# Substitutions at the interface between a nanobody and FliW

The target is FliW, a bacterial flagellar assembly factor. Its sequence is: MIILKSERFGELNIDENEIIYFPLGIPGVPFDRFIIKDLIEPVKWLIAIDDTDVAMLIIQPFKYFPDYGFELSDEIVSVLDAKSEEELEIYVSLLKYNDGVAANLKSPFVINKNKKIGVQILLEDDRYSFKEPIKK

The binder is a 120-residue nanobody (VHH), starting from: EVQLLESGGGLVQPGGSLRLSCAASGFTFSEYMMSWVRQAPGKGPEWVSAIHLGNVFTDYADSVKGRFTISRDNSKNTLYLQMNSLRAEDTAVYYCAKGPFKSVDYIQYRGQGTLVTVSS

Co-folded model of the target and the binder:
Amino acid sequence: MIILKSERFGELNIDENEIIYFPLGIPGVPFDRFIIKDLIEPVKWLIAIDDTDVAMLIIQPFKYFPDYGFELSDEIVSVLDAKSEEELEIYVSLLKYNDGVAANLKSPFVINKNKKIGVQILLEDDRYSFKEPIKK
Amino acid sequence: EVQLLESGGGLVQPGGSLRLSCAASGFTFSEYMMSWVRQAPGKGPEWVSAIHLGNVFTDYADSVKGRFTISRDNSKNTLYLQMNSLRAEDTAVYYCAKGPFKSVDYIQYRGQGTLVTVSS
Repeated sequence: MIILKSERFGELNIDENEIIYFPLGIPGVPFDRFIIKDLIEPVKWLIAIDDTDVAMLIIQPFKYFPDYGFELSDEIVSVLDAKSEEELEIYVSLLKYNDGVAANLKSPFVINKNKKIGVQILLEDDRYSFKEPIKK
Repeated sequence: EVQLLESGGGLVQPGGSLRLSCAASGFTFSEYMMSWVRQAPGKGPEWVSAIHLGNVFTDYADSVKGRFTISRDNSKNTLYLQMNSLRAEDTAVYYCAKGPFKSVDYIQYRGQGTLVTVSS
């Protein structure tokens, strides 16, 4: 049990089993240990446990982008220690965009929910944008 | 200093409507999830509704779904709660709240509240 005090989040009581390790890191972020906390359905926080000021909003993309999909390389599957697709959860980050919200479909997070291992990958598919608007 | 000031409460007949407002200051309002929480006489606080990312994501307690509508005007630093089809059990002090999660246990700041009384 880890207790973190944060101006933004108050007192966080963290079960060590909830900590997601990013062995390849997250580009531009100097931390590799994260938790996911619910914010407001369907939005969640991805929070760095080593500095809770580093946090981003994430969402599972398929409700809003039903045709979204991509292949994982053998290297990424190995890093995730994934035995099946059922172990994997896909998240994309959210950002402000004009008067609303956009999703980063170009750089998803892939998380093995059983092993608590995550990666952020960069898709080479030109169909996907770093700032894809979420329509209501 | 974070300040939240609720207004718009009052006495209303069952089936009636009220609109609550919350004026916010002391923080960048648009960057934070905002909530309404209520406390009926002799009871613990109850989360009612939350809103984040402009008006894009909203959520409601089952007891108020379909009757209450949360909204915000980020240009005016104001949070709203439109309450329709009011019932006696909606009688409570209503608080505007700032906190990072949808739970009364994580409220960092709230206002003084505004009293809503629903009575025949």

The site on FliW combines strand residues, including Leu12, Lys37, Leu39, Ile40, Val43, Trp45 and Val101, with loop residues such as Arg8, Phe9, Pro42 and Lys136. Numbering is sequential along each chain and follows no antibody scheme. All structures and outcomes here come from computational modelling of the interface, and none is measured.

(1) Asn55Asp with Lys102Pro is strongly disfavored by the calculation. In the starting design, Asn55 in CDR2 makes a backbone hydrogen bond with target Lys136, and Lys102 in CDR3 grazes target Leu39. The variant cannot be placed reliably on FliW, so the cause is unclear, and the starting sequence remains the working design.

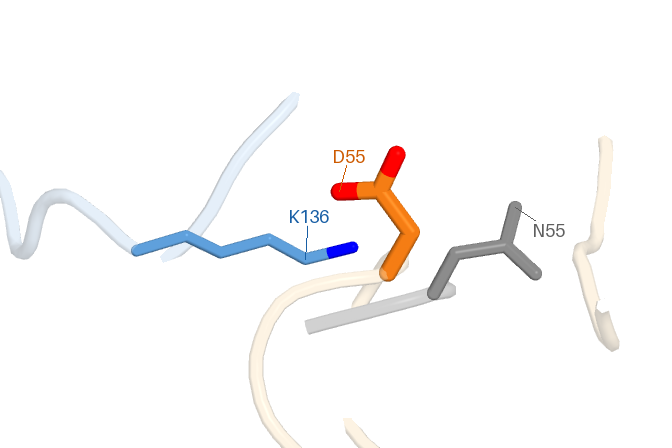
Asn55Asp beside target Lys136, with the old side chain gray, the new one orange and the target blue. In every panel, a dashed line is a polar contact in that particular model; the text counts only contacts that most of the models share.

(2) His52Leu with Asn55Asp, both in CDR2, is predicted to improve binding. His52 contacts only target Leu39, whereas leucine also reaches target Ile40, Val43 and Leu57, an aliphatic patch that plausibly suits a nonpolar partner. Asp55 has only marginal contact with target Lys136. Both substitutions enter the working design, although this comparison cannot separate their effects.

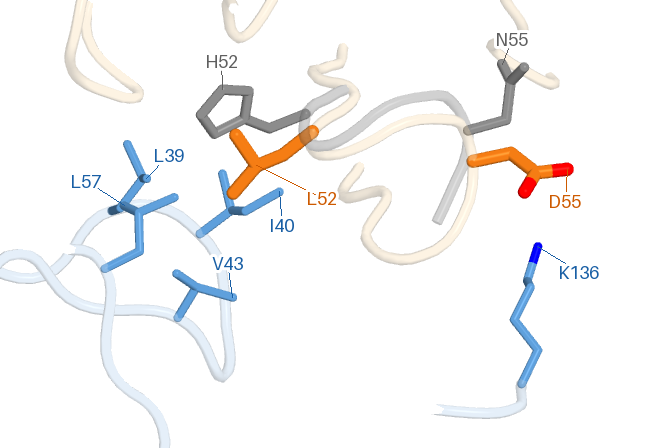
His52Leu and Asn55Asp with target Leu39, Ile40, Val43, Leu57 and Lys136.

(3) With Ser103Asp in CDR3, predicted affinity is higher. Neither residue contacts FliW consistently, and binder Ser30 loses a hydrogen bond to target Lys96, so the contacts do not explain the gain. Asp103 is carried forward.

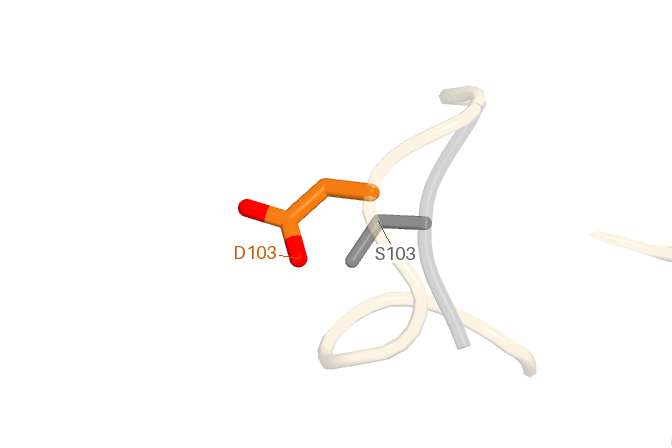
Ser103Asp, with no target residue near enough to draw.

(4) The reversion Leu52His is predicted to diminish binding. Histidine retains target Leu39 and Ile40 but loses target Val43 and Leu57, while binder Leu53 leaves target Leu94. This single change isolates the benefit of leucine, which probably fits the hydrophobic patch better than a polar ring does. Leu52 stays.

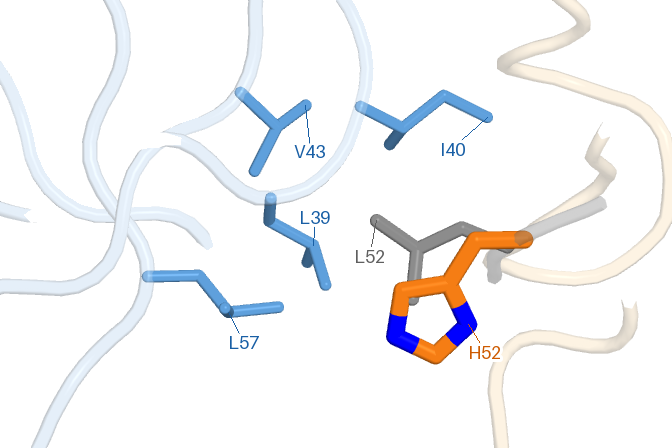
Leu52His with target Leu39, Ile40, Val43 and Leu57.

(5) Val56Arg with Lys102Ala gives much lower predicted affinity and is dropped. In the working design, Val56 in CDR2 rests on target Val101 and Lys102 on target Ile40; the variant has no dependable bound model. Arginine may be repelled by target Lys135 and Lys136, and alanine may sacrifice packing, but neither effect is isolated.

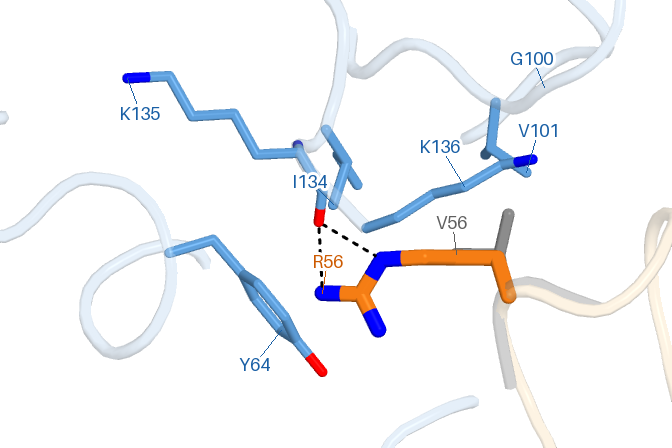
Val56Arg with target Tyr64, Val101, Ile134, Lys135 and Lys136.

(6) Asp55Thr with Phe101Asn is predicted to impair binding severely, and neither is kept. Asp55 by now forms a salt bridge with target Lys136, while Phe101 in CDR3 sits among target Phe9, Leu12, Lys37 and Trp45. The new binding geometry is uncertain, but removing either the charge or the large nonpolar ring could be costly.

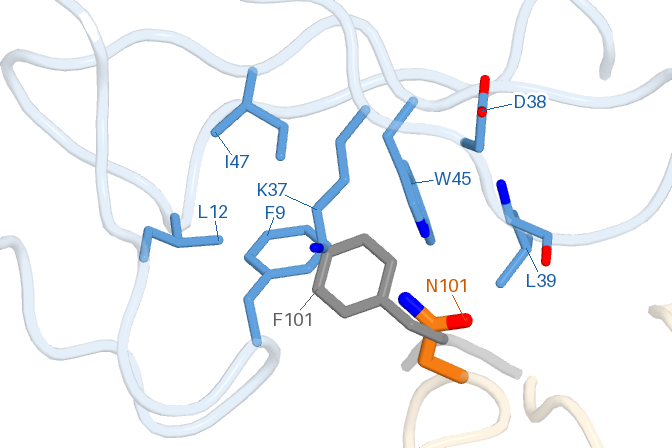
Phe101Asn with target Phe9, Leu12, Lys37 and Trp45.

(7) Ser30Leu with Phe57Trp is disfavored by the calculation. Leu30 in CDR1 packs against target Lys96, which serine only brushes. Trp57 in CDR2 adds contacts with target Val101 and Ile134 and a hydrogen bond to target Tyr64. However, binder Leu52 loses target Ile40 and Leu57, and binder Leu53 loses target Leu94. The added bulk may displace more useful packing, and the working design is unchanged.

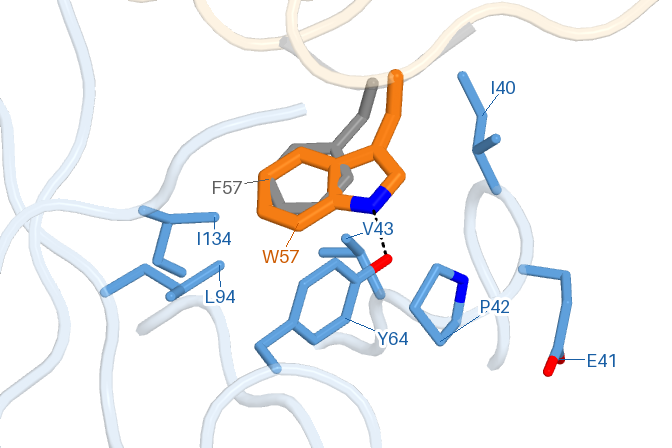
Phe57Trp with target Pro42, Val43, Tyr64, Leu94 and Ile134.

(8) Phe29Asp with Lys102Pro is predicted to boost binding, and both are adopted. Position 29 in CDR1 has no consistent target contact before or after. Pro102 covers target Leu39 as well as Ile40, a suitable surface for its nonpolar ring, although binder Pro100 loses its backbone hydrogen bond to target Trp45. Lys102Pro also appears in the disfavored design 1, which suggests that its effect depends on the surrounding sequence.

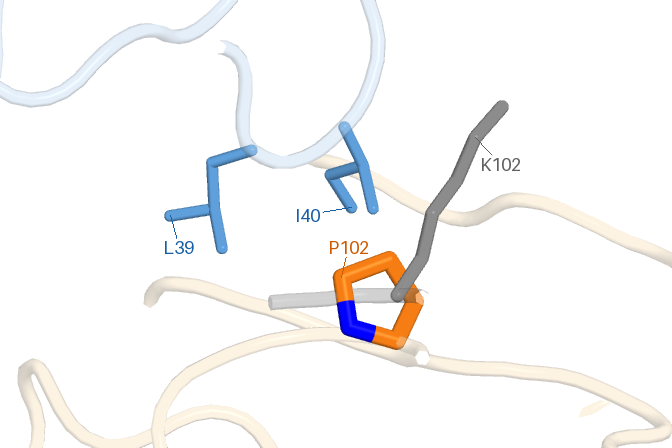
Lys102Pro with target Leu39 and Ile40.

(9) For Asp59Lys with Tyr106Ala, predicted affinity is lower. Position 59 in CDR2 touches target Ile40 with either charge. In CDR3, alanine gives up the tyrosine's packing against target Phe9 and its hydrogen bond to the backbone of target Glu11. That loss is a plausible cause, though the charge reversal may contribute. Neither is retained.

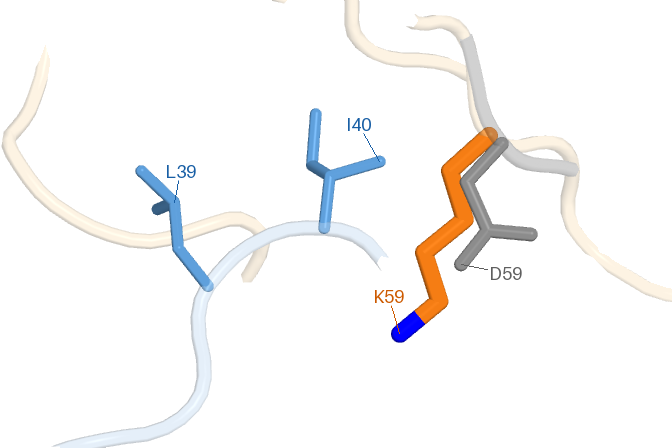
Asp59Lys with target Leu39 and Ile40.

(10) Tyr32Trp with Phe101Tyr is predicted to diminish binding and is set aside. Position 32 in CDR1 trades a glancing contact with target Arg8 for packing against target Lys96. Tyr101 gains a hydrogen bond to the backbone of target Phe9 but loses target Leu12 and Trp45. Its hydroxyl may draw the ring away from these hydrophobic partners, although Trp32 could share responsibility.

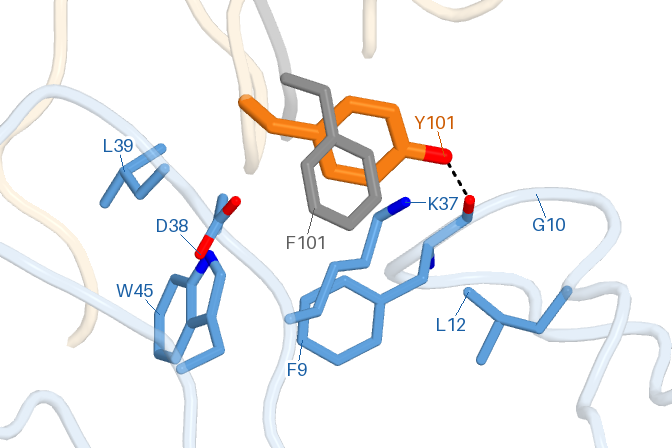
Phe101Tyr with target Phe9, Leu12, Lys37 and Trp45.

(11) Ser30Glu with Pro100Leu is heavily disfavored by the calculation and is discarded. Glu30 turns a faint contact with target Lys96 into a salt bridge. Leu100 in CDR3 keeps target Phe9, adds target Arg8 and restores the backbone hydrogen bond to target Trp45. Against these gains, binder Leu53 loses target Leu94 and binder Gln108 loses its hydrogen bond to target Glu7. The contacts do not readily explain so large a decline; the loss of proline's rigidity may matter.

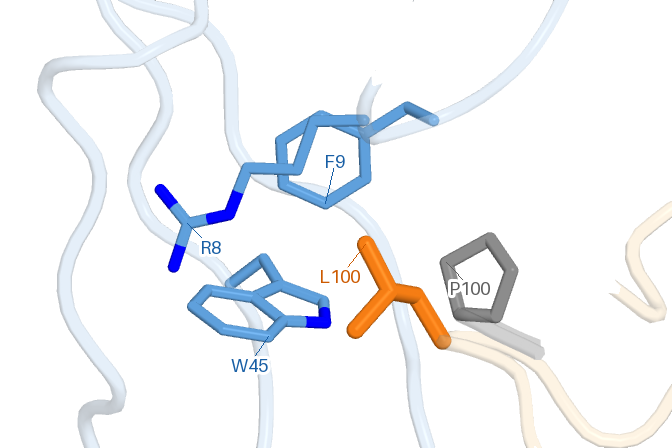
Pro100Leu with target Arg8, Phe9 and Trp45.

(12) Met33Pro with Val56Leu yields higher predicted affinity. Pro33 in CDR1 preserves methionine's contact with target Leu39, and the longer Leu56 reaches target Lys136 in addition to Val101. Binder Tyr32 now packs against target Arg8 and bonds to its backbone, and binder Pro100 regains its bond to target Trp45. These gains may outweigh packing lost at binder Phe57 and Asp59. Both substitutions join the working design, with their separate contributions unknown.

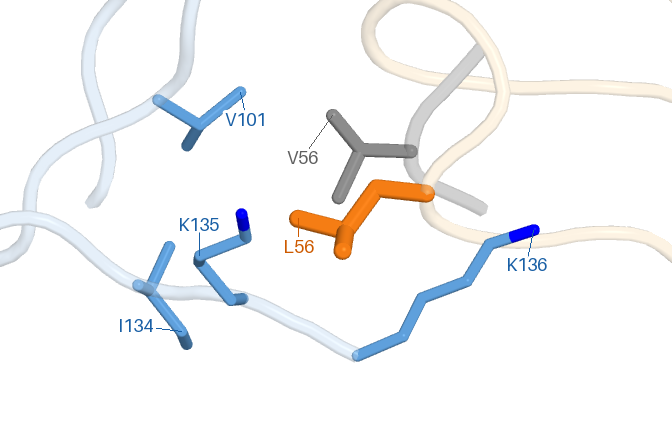
Val56Leu with target Val101, Ile134, Lys135 and Lys136.

(13) Pro102Gly alone is predicted to impair binding sharply. Proline lies against target Leu39, whereas the glycine variant settles into no reliable complex. Glycine removes the side chain and frees the backbone, so it probably costs both packing and CDR3 shape. Pro102 stays.

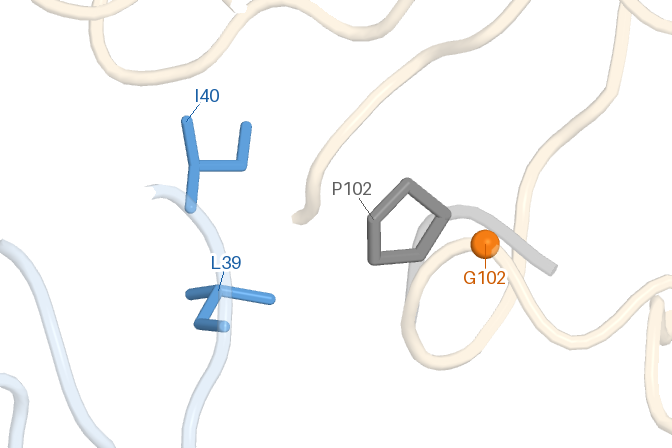
Pro102Gly with target Leu39 and Ile40.

(14) With Leu56Glu and Gln108Tyr, predicted affinity is far lower, and the pair is rejected. Leu56 contacts target Val101 and Lys136, while Gln108 in CDR3 hydrogen-bonds to the backbone of target Glu7 and Arg8. The new contacts cannot be assigned with confidence. Glutamate may suit the valine surface poorly despite the nearby lysines, and tyrosine may not reproduce the amide's bonds.

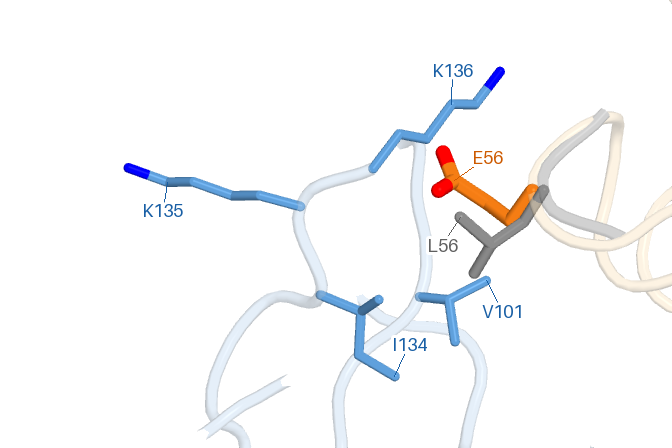
Leu56Glu with target Val101, Ile134, Lys135 and Lys136.

(15) Val104Pro in CDR3 leaves predicted affinity essentially unchanged. Neither side chain engages FliW steadily, which may explain the tolerance. Binder Phe57 gains target Leu94 as binder Pro102 loses target Leu39. The working design keeps Val104.

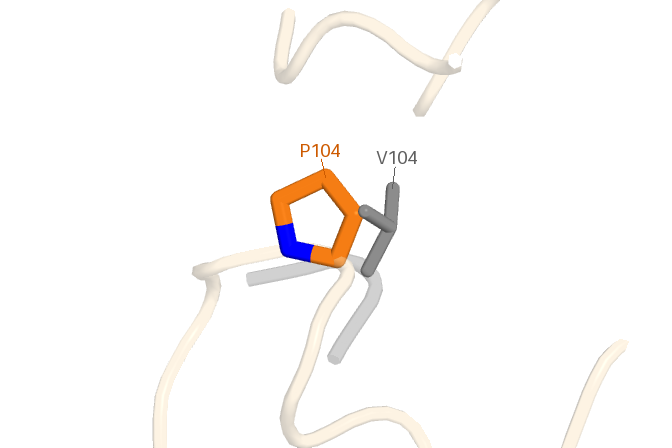
Val104Pro, with no target residue near enough to draw.

(16) Leu52Asn with Phe101Thr is predicted to diminish binding greatly and is not adopted. Leu52 covers target Leu39, Ile40 and Val43, and Phe101 occupies the patch around target Phe9 and Trp45. No trustworthy complex emerges for the variant, plausibly because small polar side chains serve these hydrophobic surfaces poorly.

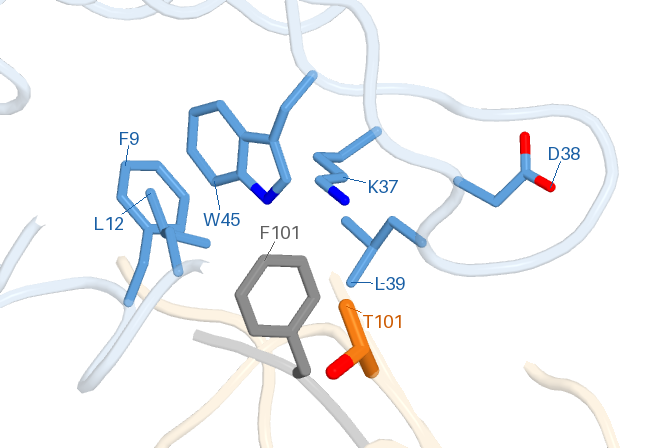
Phe101Thr with target Phe9, Leu12, Lys37 and Trp45.

(17) Ile51Phe with Asp59Phe, both in CDR2, is strongly disfavored by the calculation. The original residues only skim target Ile40, and the variant's placement is unresolved. Two added rings might crowd the interface or distort the loop, but the contacts establish no cause. The working design stands.

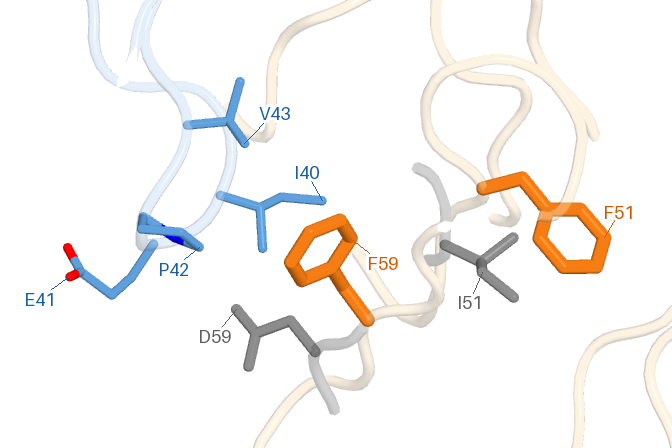
Asp59Phe and Ile51Phe with target Ile40, Glu41, Pro42 and Val43.

The best design overall is design 12, which has a confidently modelled interface and far higher predicted affinity than the starting nanobody. It carries Phe29Asp, Met33Pro, His52Leu, Asn55Asp, Val56Leu, Lys102Pro and Ser103Asp.

Its sequence is: EVQLLESGGGLVQPGGSLRLSCAASGFTDSEYPMSWVRQAPGKGPEWVSAILLGDLFTDYADSVKGRFTISRDNSKNTLYLQMNSLRAEDTAVYYCAKGPFPDVDYIQYRGQGTLVTVSS

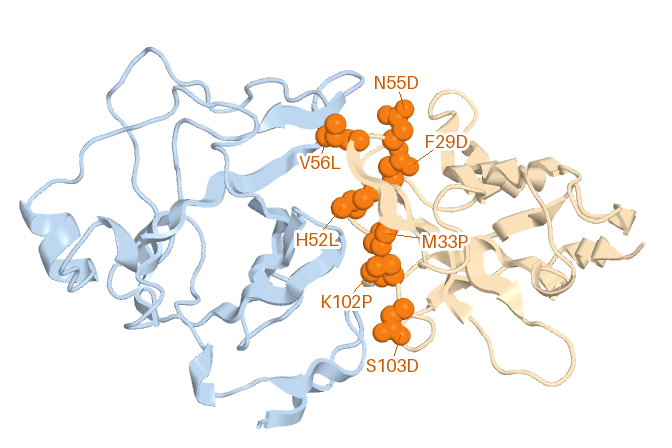
The final complex, with FliW pale blue, the nanobody pale orange and side chains that differ from the start as orange spheres.

Against FliW, the predictions favor nonpolar side chains of well-matched size. The clearest case is leucine at binder position 52, facing target Leu39, Ile40 and Val43. Phenylalanine at binder position 101 appears to suit target Phe9, Leu12, Lys37 and Trp45, although every replacement comes paired with another substitution. The favored design also sets Leu56 against target Val101, Phe57 against target Pro42 and Val43, Pro33 and Pro102 against target Leu39, and Pro100 against target Phe9.

Polar contacts complete the modelled interface. Binder Tyr32, Tyr106 and Gln108 hydrogen-bond to the target backbone at Glu7, Arg8 and Glu11, while the acidic binder residues Glu31 and Asp55 meet target Arg8 and Lys136, respectively. The predictions disfavor glycine at binder position 102 and, mostly on evidence from paired substitutions, polar groups at 52 or 101, charge at 56, and extra bulk at 51, 57, 59 or 100. Designs that gain a hydrogen bond or salt bridge while giving up established hydrophobic packing are often predicted to bind less well.